# A minibinder against a maize protein kinase domain

The target, from a protein kinase domain-containing protein of Zea mays: VQIADGETIQQEHLFIVTELLRANLYEFQKYNQESGDEVYFSLPRIQAIARQCLEALVYLHHLNIVHCDLKPENILLKSYSRCEIKVIDLGSSCFLSDNLNLYVQSRSYRSPEVILGLPYDQKIDIWSLGCILSELYTGEVLFPNES

The starting binder, 94 residues long: GPAEVERLAAEFERLVNQGIAAYEEVIDNSDELSKKEQKALIGEGFELSEQIVEVVEQLIENAAFVTKEQLAFIESRAVELRSKQLEALDEHHN

Computed backbone of the complex, before any changes:
Amino acid sequence: VQIADGETIQQEHLFIVTELLRANLYEFQKYNQESGDEVYFSLPRIQAIARQCLEALVYLHHLNIVHCDLKPENILLKSYSRCEIKVIDLGSSCFLSDNLNLYVQSRSYRSPEVILGLPYDQKIDIWSLGCILSELYTGEVLFPNES
Amino acid sequence: GPAEVERLAAEFERLVNQGIAAYEEVIDNSDELSKKEQKALIGEGFELSEQIVEVVEQLIENAAFVTKEQLAFIESRAVELRSKQLEALDEHHN
Repeated sequence: VQIADGETIQQEHLFIVTELLRANLYEFQKYNQESGDEVYFSLPRIQAIARQCLEALVYLHHLNIVHCDLKPENILLKSYSRCEIKVIDLGSSCFLSDNLNLYVQSRSYRSPEVILGLPYDQKIDIWSLGCILSELYTGEVLFPNES
Repeated sequence: GPAEVERLAAEFERLVNQGIAAYEEVIDNSDELSKKEQKALIGEGFELSEQIVEVVEQLIENAAFVTKEQLAFIESRAVELRSKQLEALDEHHN
């Protein structure tokens, strides 16, 4: 976010509007679950979502950043017709070289090593992605909540 | 320029009005609409949001000419559209 020139404030506010207007995959999944005849999340579309998510993760992981909170709510639908997405909300992310937090990832998308309190790395994001993709395919959360 | 921003803001409003109308149809008339009809209206809203985002992207290219009043209007209407979208999704899902 730049405030160095006067136009940057308007640009930032307008950019936020574009993000506000985009649905996330959680909302979009709810929309799609109401009909049995037409399935938006076909295998080719799920593959396209997977590829785009993996491209985002390659970028982060190359920088030694772990997302730590990948879930449908953090994936925006940029284009309904073209099935384009954007991974957002790096607020929970961490550098692999720092002290690792014990409590990362949302419960249904939390990797086994995090659950067990074991050392973890970038692979926890891959676990979360797998949970997300399964959910898009079946329409059901793969590992439902526990208290 | 200012004339381009004015045109884009008008287009933004037209598209937002169409999206809100589609969502309000679901919100107000869900008992009279089949689930497929509700889904079609919500999908229309999603497609309109793509078009609205394209208009806002052109406004970003012209940000120097966007007045504070126009920006406040755009923000307020976007929040309203999003709120109606969420309300329609809740109605449809229930």

The binder's second and third helices lie against a mostly helical site. There the target offers a hydrophobic stretch from Leu14 to Leu21, the aromatic rings of Phe28, Tyr31 and Tyr80, and charged residues including Arg22, Glu27 and Lys30.

All structures and effects described here are model predictions, untested by experiment. Each mutant is made from, and compared with, the best design so far, called the parent.

## Helix 3 and its surroundings

Would Lys36Arg+Ala78Leu be a stronger or a weaker candidate for binding the target?

Prediction: Far weaker, it seems. In the parent, Lys36 forms a salt bridge with target Asp37, and Ala78 on helix 3 rests against target Leu21. The mutant cannot be placed reliably on the target. Leucine may overfill the space around alanine's methyl group, though the two changes cannot be separated.

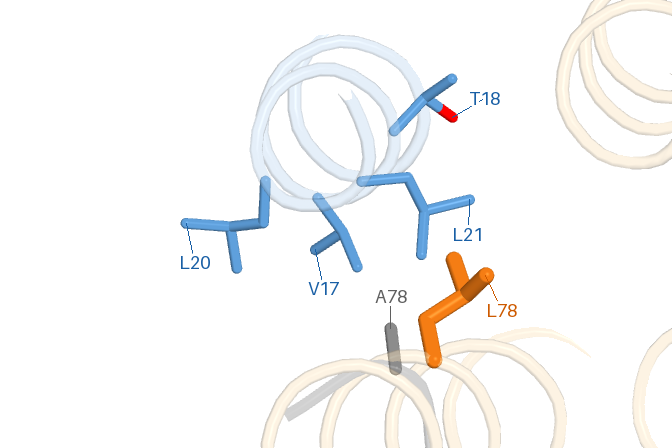
Ala78Leu beside target Val17, Leu20 and Leu21, with the old side chain gray, the new one orange and target residues blue. Only one of the repeated predictions is pictured each time, with dashes for its possible hydrogen bonds; a bond that most other predictions lack is treated as absent in the text.

Does Ala78Val+Arg82Trp still hold onto the target as well as the parent?

Prediction: No, it holds on less well. Val78 reaches target Val17 and Leu20 as well as Leu21. One helical turn away, however, Arg82 had hydrogen-bonded to the backbone of target Leu20 and paired with target Glu27. Uncharged tryptophan only grazes both, a loss that may outweigh the added packing.

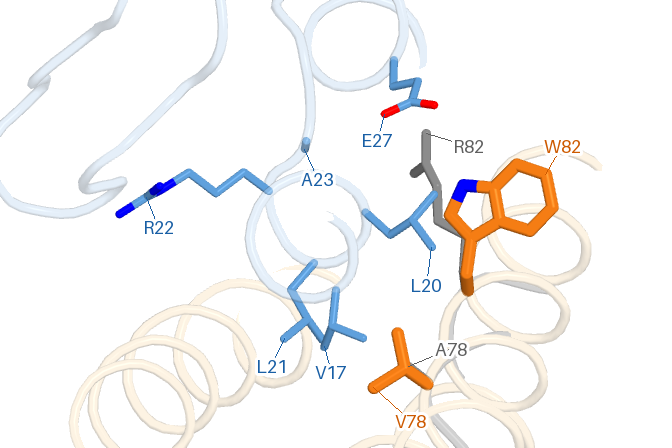
Ala78Val+Arg82Trp near target Val17, Leu20, Leu21 and Glu27.

Does Val66Asn+His93Arg weaken or strengthen the association with the target?

Prediction: It weakens it. Binder loop position 66, previously in marginal contact, gains a backbone hydrogen bond to target Gln10. At the end of helix 3, His93 had leaned on target Lys30. Arginine puts a positive charge beside that lysine, so repulsion is a plausible cause.

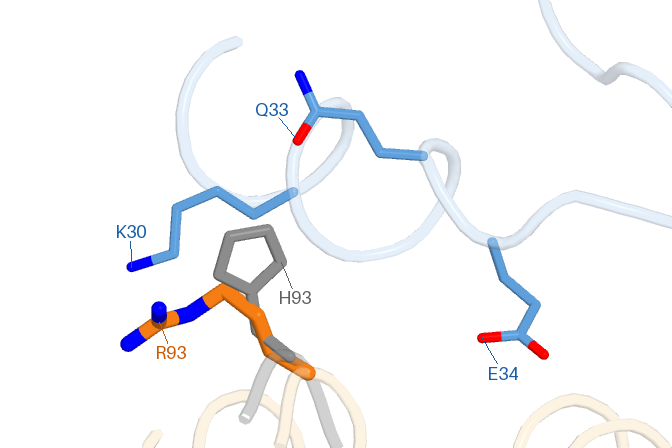
His93Arg with target Lys30, Gln33 and Glu34.

What is the net effect on binding when the parent acquires Leu71Gly+Leu81Met?

Prediction: A net loss. On helix 3, Leu71 had covered target Gln10, His13 and Leu14, whereas glycine only brushes the histidine. Met81 keeps leucine's contact with target Leu21. Nearby binder residues pick up contacts, but Arg82 loses its hydrogen bond. Glycine probably leaves a gap and may also loosen the helix.

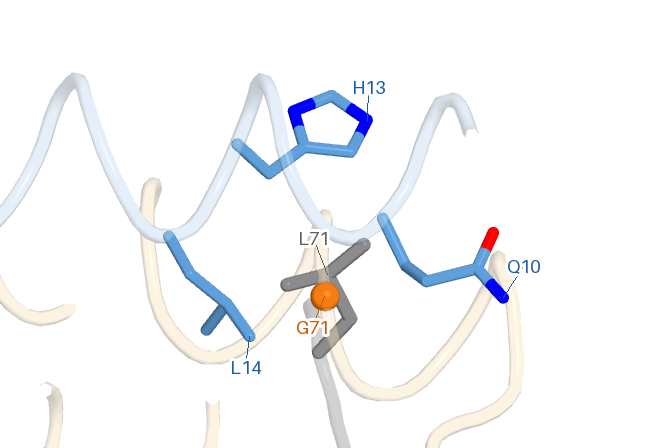
Leu71Gly opposite target Gln10, His13 and Leu14.

Would Ile42Val+Ala78Met make a stronger or a weaker candidate?

Prediction: Much weaker, it seems. Position 42 on helix 2 still meets target Tyr31. Met78 keeps alanine's contact with target Leu21 and adds target Val17, which binder Val56 loses. The longer side chain may crowd the interface, although the contacts alone do not explain so large a drop.

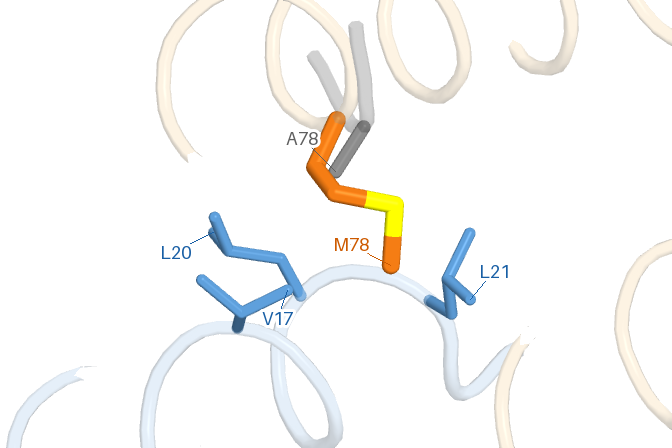
Ala78Met beside target Val17, Leu20 and Leu21.

Does Ile74Val+Glu75Leu hold onto the target as well as before?

Prediction: Yes, about as well. On helix 3, the shorter Val74 keeps target Val17 but loses target Leu14. Leu75 trades glutamate's hydrogen bond and packing with target His13 for a hydrophobic contact with target Val17. The gains and losses may cancel, and the parent is retained.

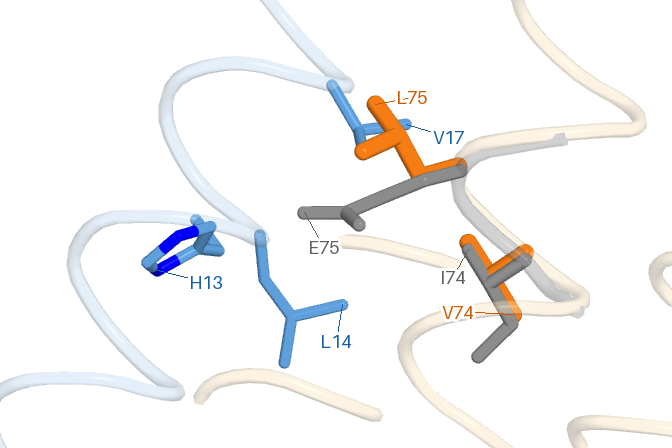
Ile74Val+Glu75Leu facing target His13, Leu14 and Val17.

## Helix 2 and the polar contacts

Does Glu50Val+Glu57Asp weaken or strengthen the association?

Prediction: It weakens it. On helix 2, Glu50 had lain against target Ser79 and Tyr80, hydrogen-bonding to the tyrosine's backbone, while Glu57 formed a salt bridge with target Arg22. Both replacements scarcely reach the target. Valine's side chain cannot hydrogen-bond and aspartate is shorter than glutamate, so either change could contribute.

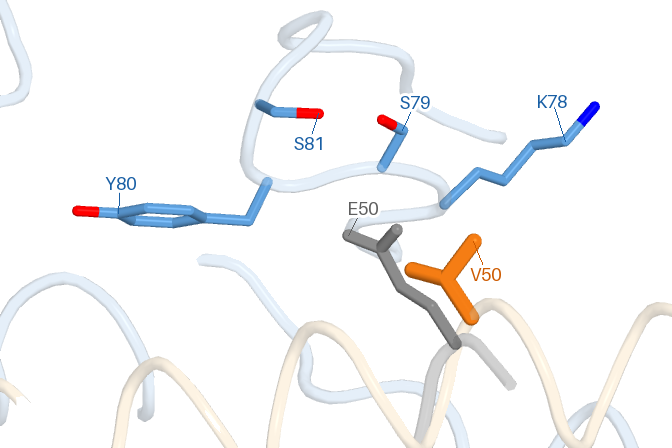
Glu50Val near target Lys78, Ser79 and Tyr80.

What is the net effect of Ile42Phe+Arg82Asn on binding?

Prediction: A net loss. Phe42 meets target Tyr31, as isoleucine did. Asn82 still touches target Leu20 but gives up arginine's hydrogen bond there and its salt bridge with target Glu27, which also loses contact with binder Leu86. As with tryptophan, this suggests that position 82 benefits from arginine's reach and charge.

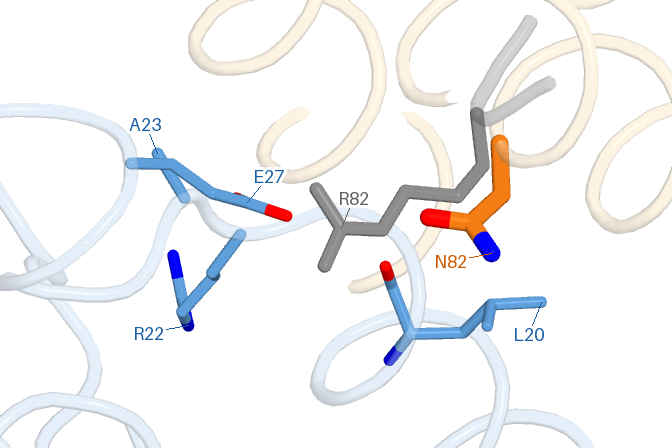
Arg82Asn with target Leu20 and Glu27.

Would Phe46Glu+Glu50Lys be a stronger or a weaker candidate?

Prediction: Far weaker, it seems. The parent's Phe46 nestles against target Phe28 and Tyr31, and its Glu50 bonds to the backbone of target Tyr80. No dependable bound arrangement emerges for the mutant. Burying a charge among aromatic rings is likely costly, and the charge reversal at position 50 may add to that.

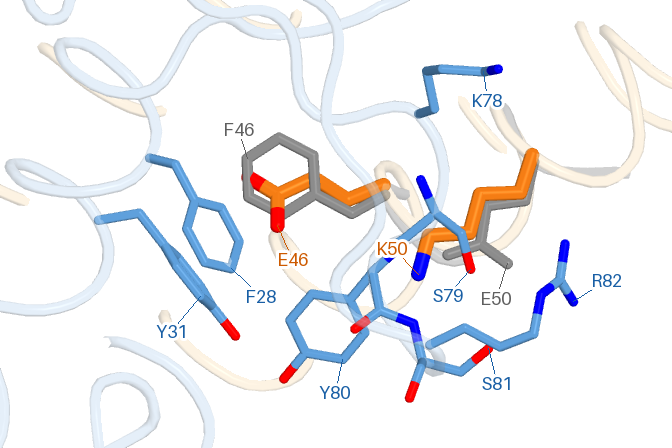
Phe46Glu+Glu50Lys laid onto the parent's pose, near target Phe28, Tyr31, Ser79 and Tyr80.

Does Lys39Asn+Ile60Arg still hold on as well as the parent?

Prediction: Yes, about equally well. Toward opposite ends of helix 2, Asn39 keeps lysine's contacts with target Tyr31 and Ser35, and Arg60 keeps isoleucine's with target Leu14 and Phe15, perhaps through its hydrocarbon stem. The salt bridge from binder Glu57 to target Arg22 disappears, suggesting that it is dispensable. Neither change is carried forward.

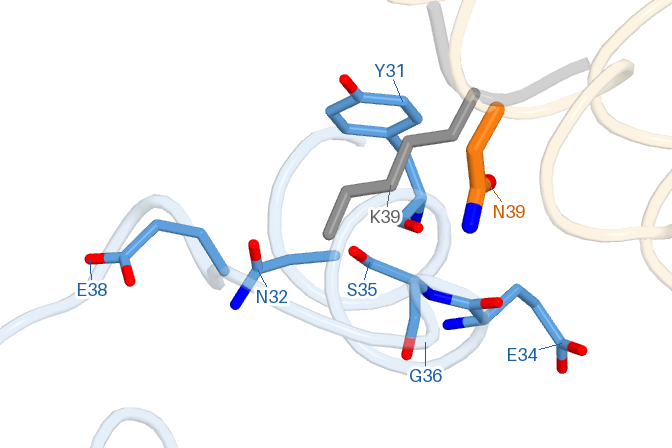
Lys39Asn beside target Tyr31, Glu34 and Ser35.

## The target surface from Leu21 to Glu34

Does Gln85Met+His93Leu weaken or strengthen the association?

Prediction: It strengthens it. On helix 3, Gln85 had no steady partner, and methionine only skims target Glu27. Leu93 rests on target Lys30 as histidine did, and binder Leu89 now joins it. Leucine may suit the lysine's hydrocarbon stem without the repulsion arginine would bring, though neither change is tried alone. This mutant becomes the parent.

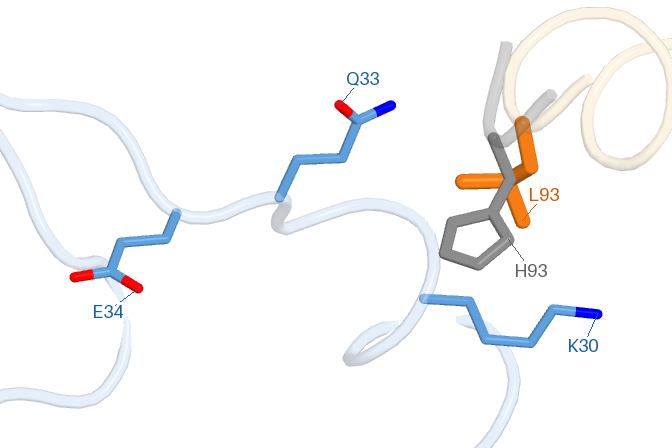
His93Leu with target Lys30, Gln33 and Glu34.

What is the net effect on binding when this parent acquires Ala78Trp+His92Gln?

Prediction: A large net loss. The mutant's position on the target is uncertain, so its contacts cannot be read. In this parent His92 has no steady contact, while Ala78 sits against target Leu21. Crowding by tryptophan is the likelier cause, consistent with the other enlargements at position 78.

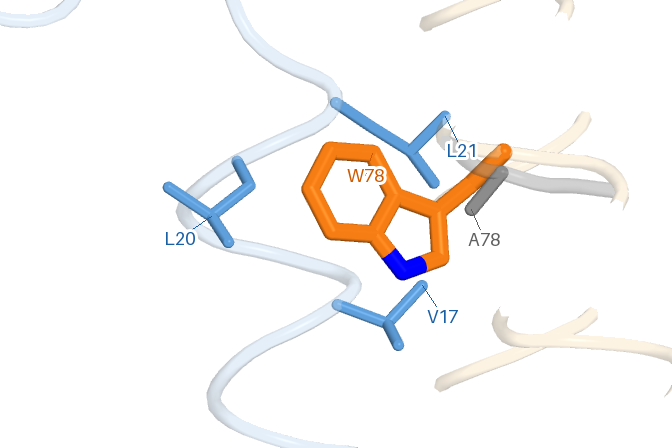
Ala78Trp beside target Val17, Leu20 and Leu21.

Would Gly43Lys+His92Phe be a stronger or a weaker candidate?

Prediction: Stronger, it seems. Gly43 on helix 2 had hardly reached target Tyr31, whereas lysine lies against both that ring and target Tyr80. Phe92 turns an unengaged position into a contact with target Tyr31 and Glu34. Fuller enclosure of the target's Tyr31 probably outweighs the contacts lost by binder Leu81 and Leu89. Both changes pass into the new parent.

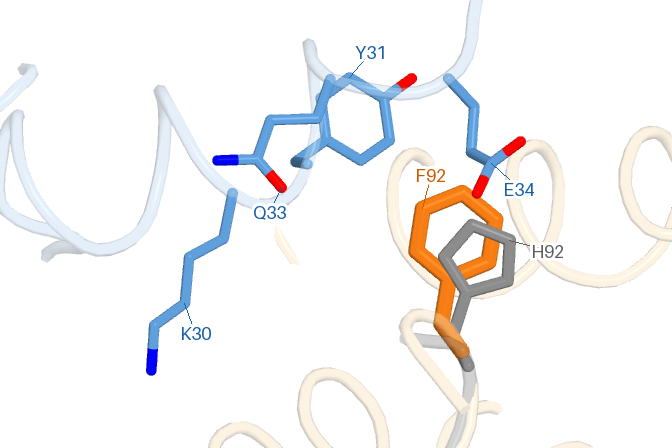
His92Phe near target Tyr31 and Glu34.

## Along both binding helices

Does Ser49Gln+Glu57Trp hold onto the target as well as this parent?

Prediction: No, it holds on less well. On helix 2, Gln49 preserves serine's hydrogen bond to the backbone of target Leu21. Glu57 is only loosely engaged in this parent, and tryptophan settles against target Phe15 and Thr18. Binder Val53 loses target Leu21, while binder Leu81 and Asp90 gain contacts. These shifts do not clearly explain the decline.

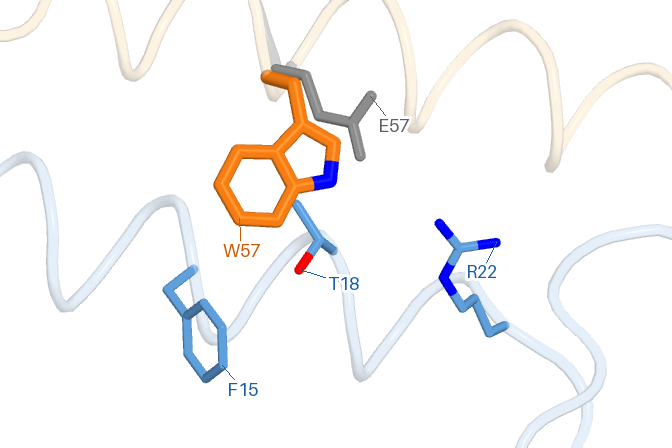
Glu57Trp with target Phe15, Thr18 and Arg22.

Does Ile42Thr+Ala64Gln weaken or strengthen the association?

Prediction: It weakens it. On helix 2, position 64 stays at the fringe of target Glu7, and position 42 still meets target Tyr31. Binder Phe46 loses target Ala23, while binder Glu57 regains its salt bridge. Smaller, more polar threonine may cover the tyrosine less well than isoleucine, but the contacts leave this uncertain.

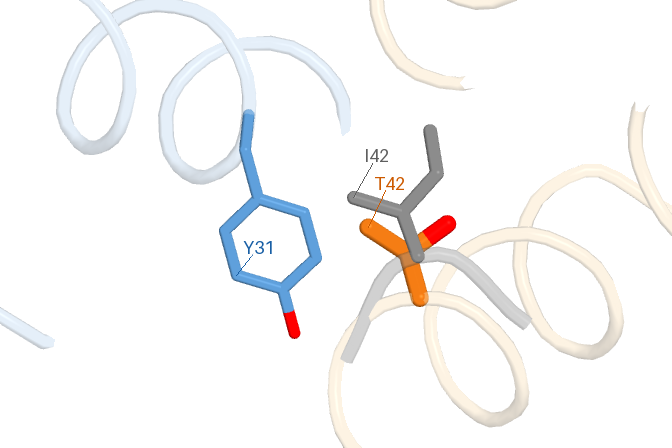
Ile42Thr against target Tyr31.

What is the net effect of Phe46Arg+Leu71Ala on binding?

Prediction: A large net loss. Arg46 retains target Phe28 and Tyr31 but loses target Ala23, and Ala71 meets leucine's partners with much less surface. Binder Lys43 also parts from both target tyrosines, and binder Ser49 loses its hydrogen bond. A charge in the aromatic patch and thinner packing at position 71 may both contribute.

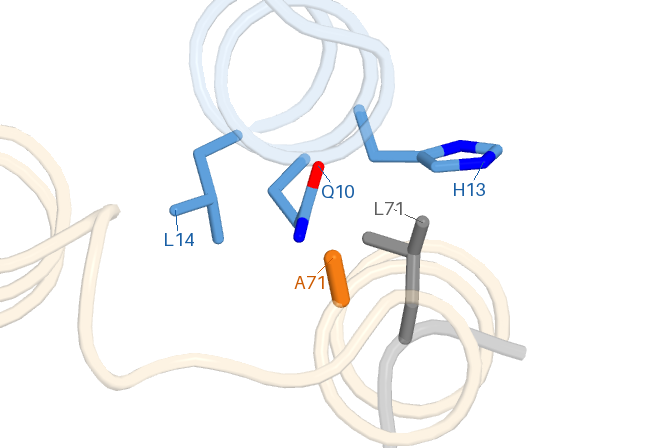
Leu71Ala opposite target Gln10, His13 and Leu14.

Would Arg82Asn+Leu89Gly make a stronger or a weaker candidate?

Prediction: Much weaker, it seems. Asn82 again lacks arginine's hydrogen bond and salt bridge. Leu89 had spanned target Glu27 and Tyr31, and glycine merely grazes the tyrosine. Contacts along helix 2 rearrange too, suggesting that removing both supports from helix 3 unsettles the wider interface.

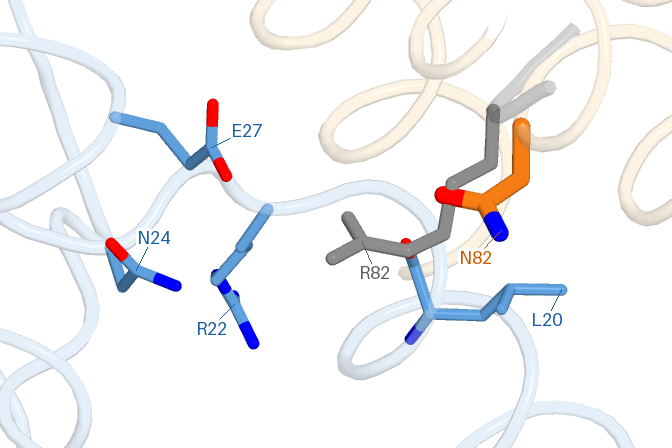
Arg82Asn near target Leu20, Asn24 and Glu27.

## The whole interface

The best design carries Gly43Lys+Gln85Met+His92Phe+His93Leu. It has a confidently modelled interface and is predicted to be a far better candidate than the starting binder.

Its sequence: GPAEVERLAAEFERLVNQGIAAYEEVIDNSDELSKKEQKALIKEGFELSEQIVEVVEQLIENAAFVTKEQLAFIESRAVELRSKMLEALDEFLN

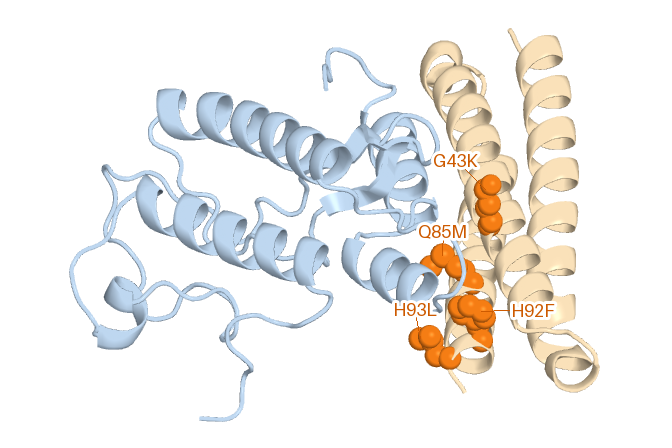
The final complex, with the target pale blue, the binder pale orange and side chains that differ from the start as orange spheres.

What do the predictions favor in a binder for this target?

Because the changes came in pairs, preferences at single positions are inferences. Along the target's stretch from Leu14 to Leu21, the predictions favor a close hydrophobic fit from binder Ile52, Val53, Val56, Leu71 and Ile74, with a small alanine at position 78. Around target Tyr31, they favor enclosure by binder Ile42, Phe46, Leu89 and Phe92, together with the long side chain of Lys43.

Among polar contacts, they favor binder Arg82 linking target Leu20 and Glu27, and binder Glu50 reaching the backbone of target Tyr80. A neutral leucine at binder position 93 appears to suit target Lys30, while binder positions 39, 60, 74 and 75 allow some variation.

The changes to avoid in the binder, by these predictions, are added bulk at 78, a charge at 46, a positive charge at 93, trimming the leucines at 71 or 89, and replacing Arg82.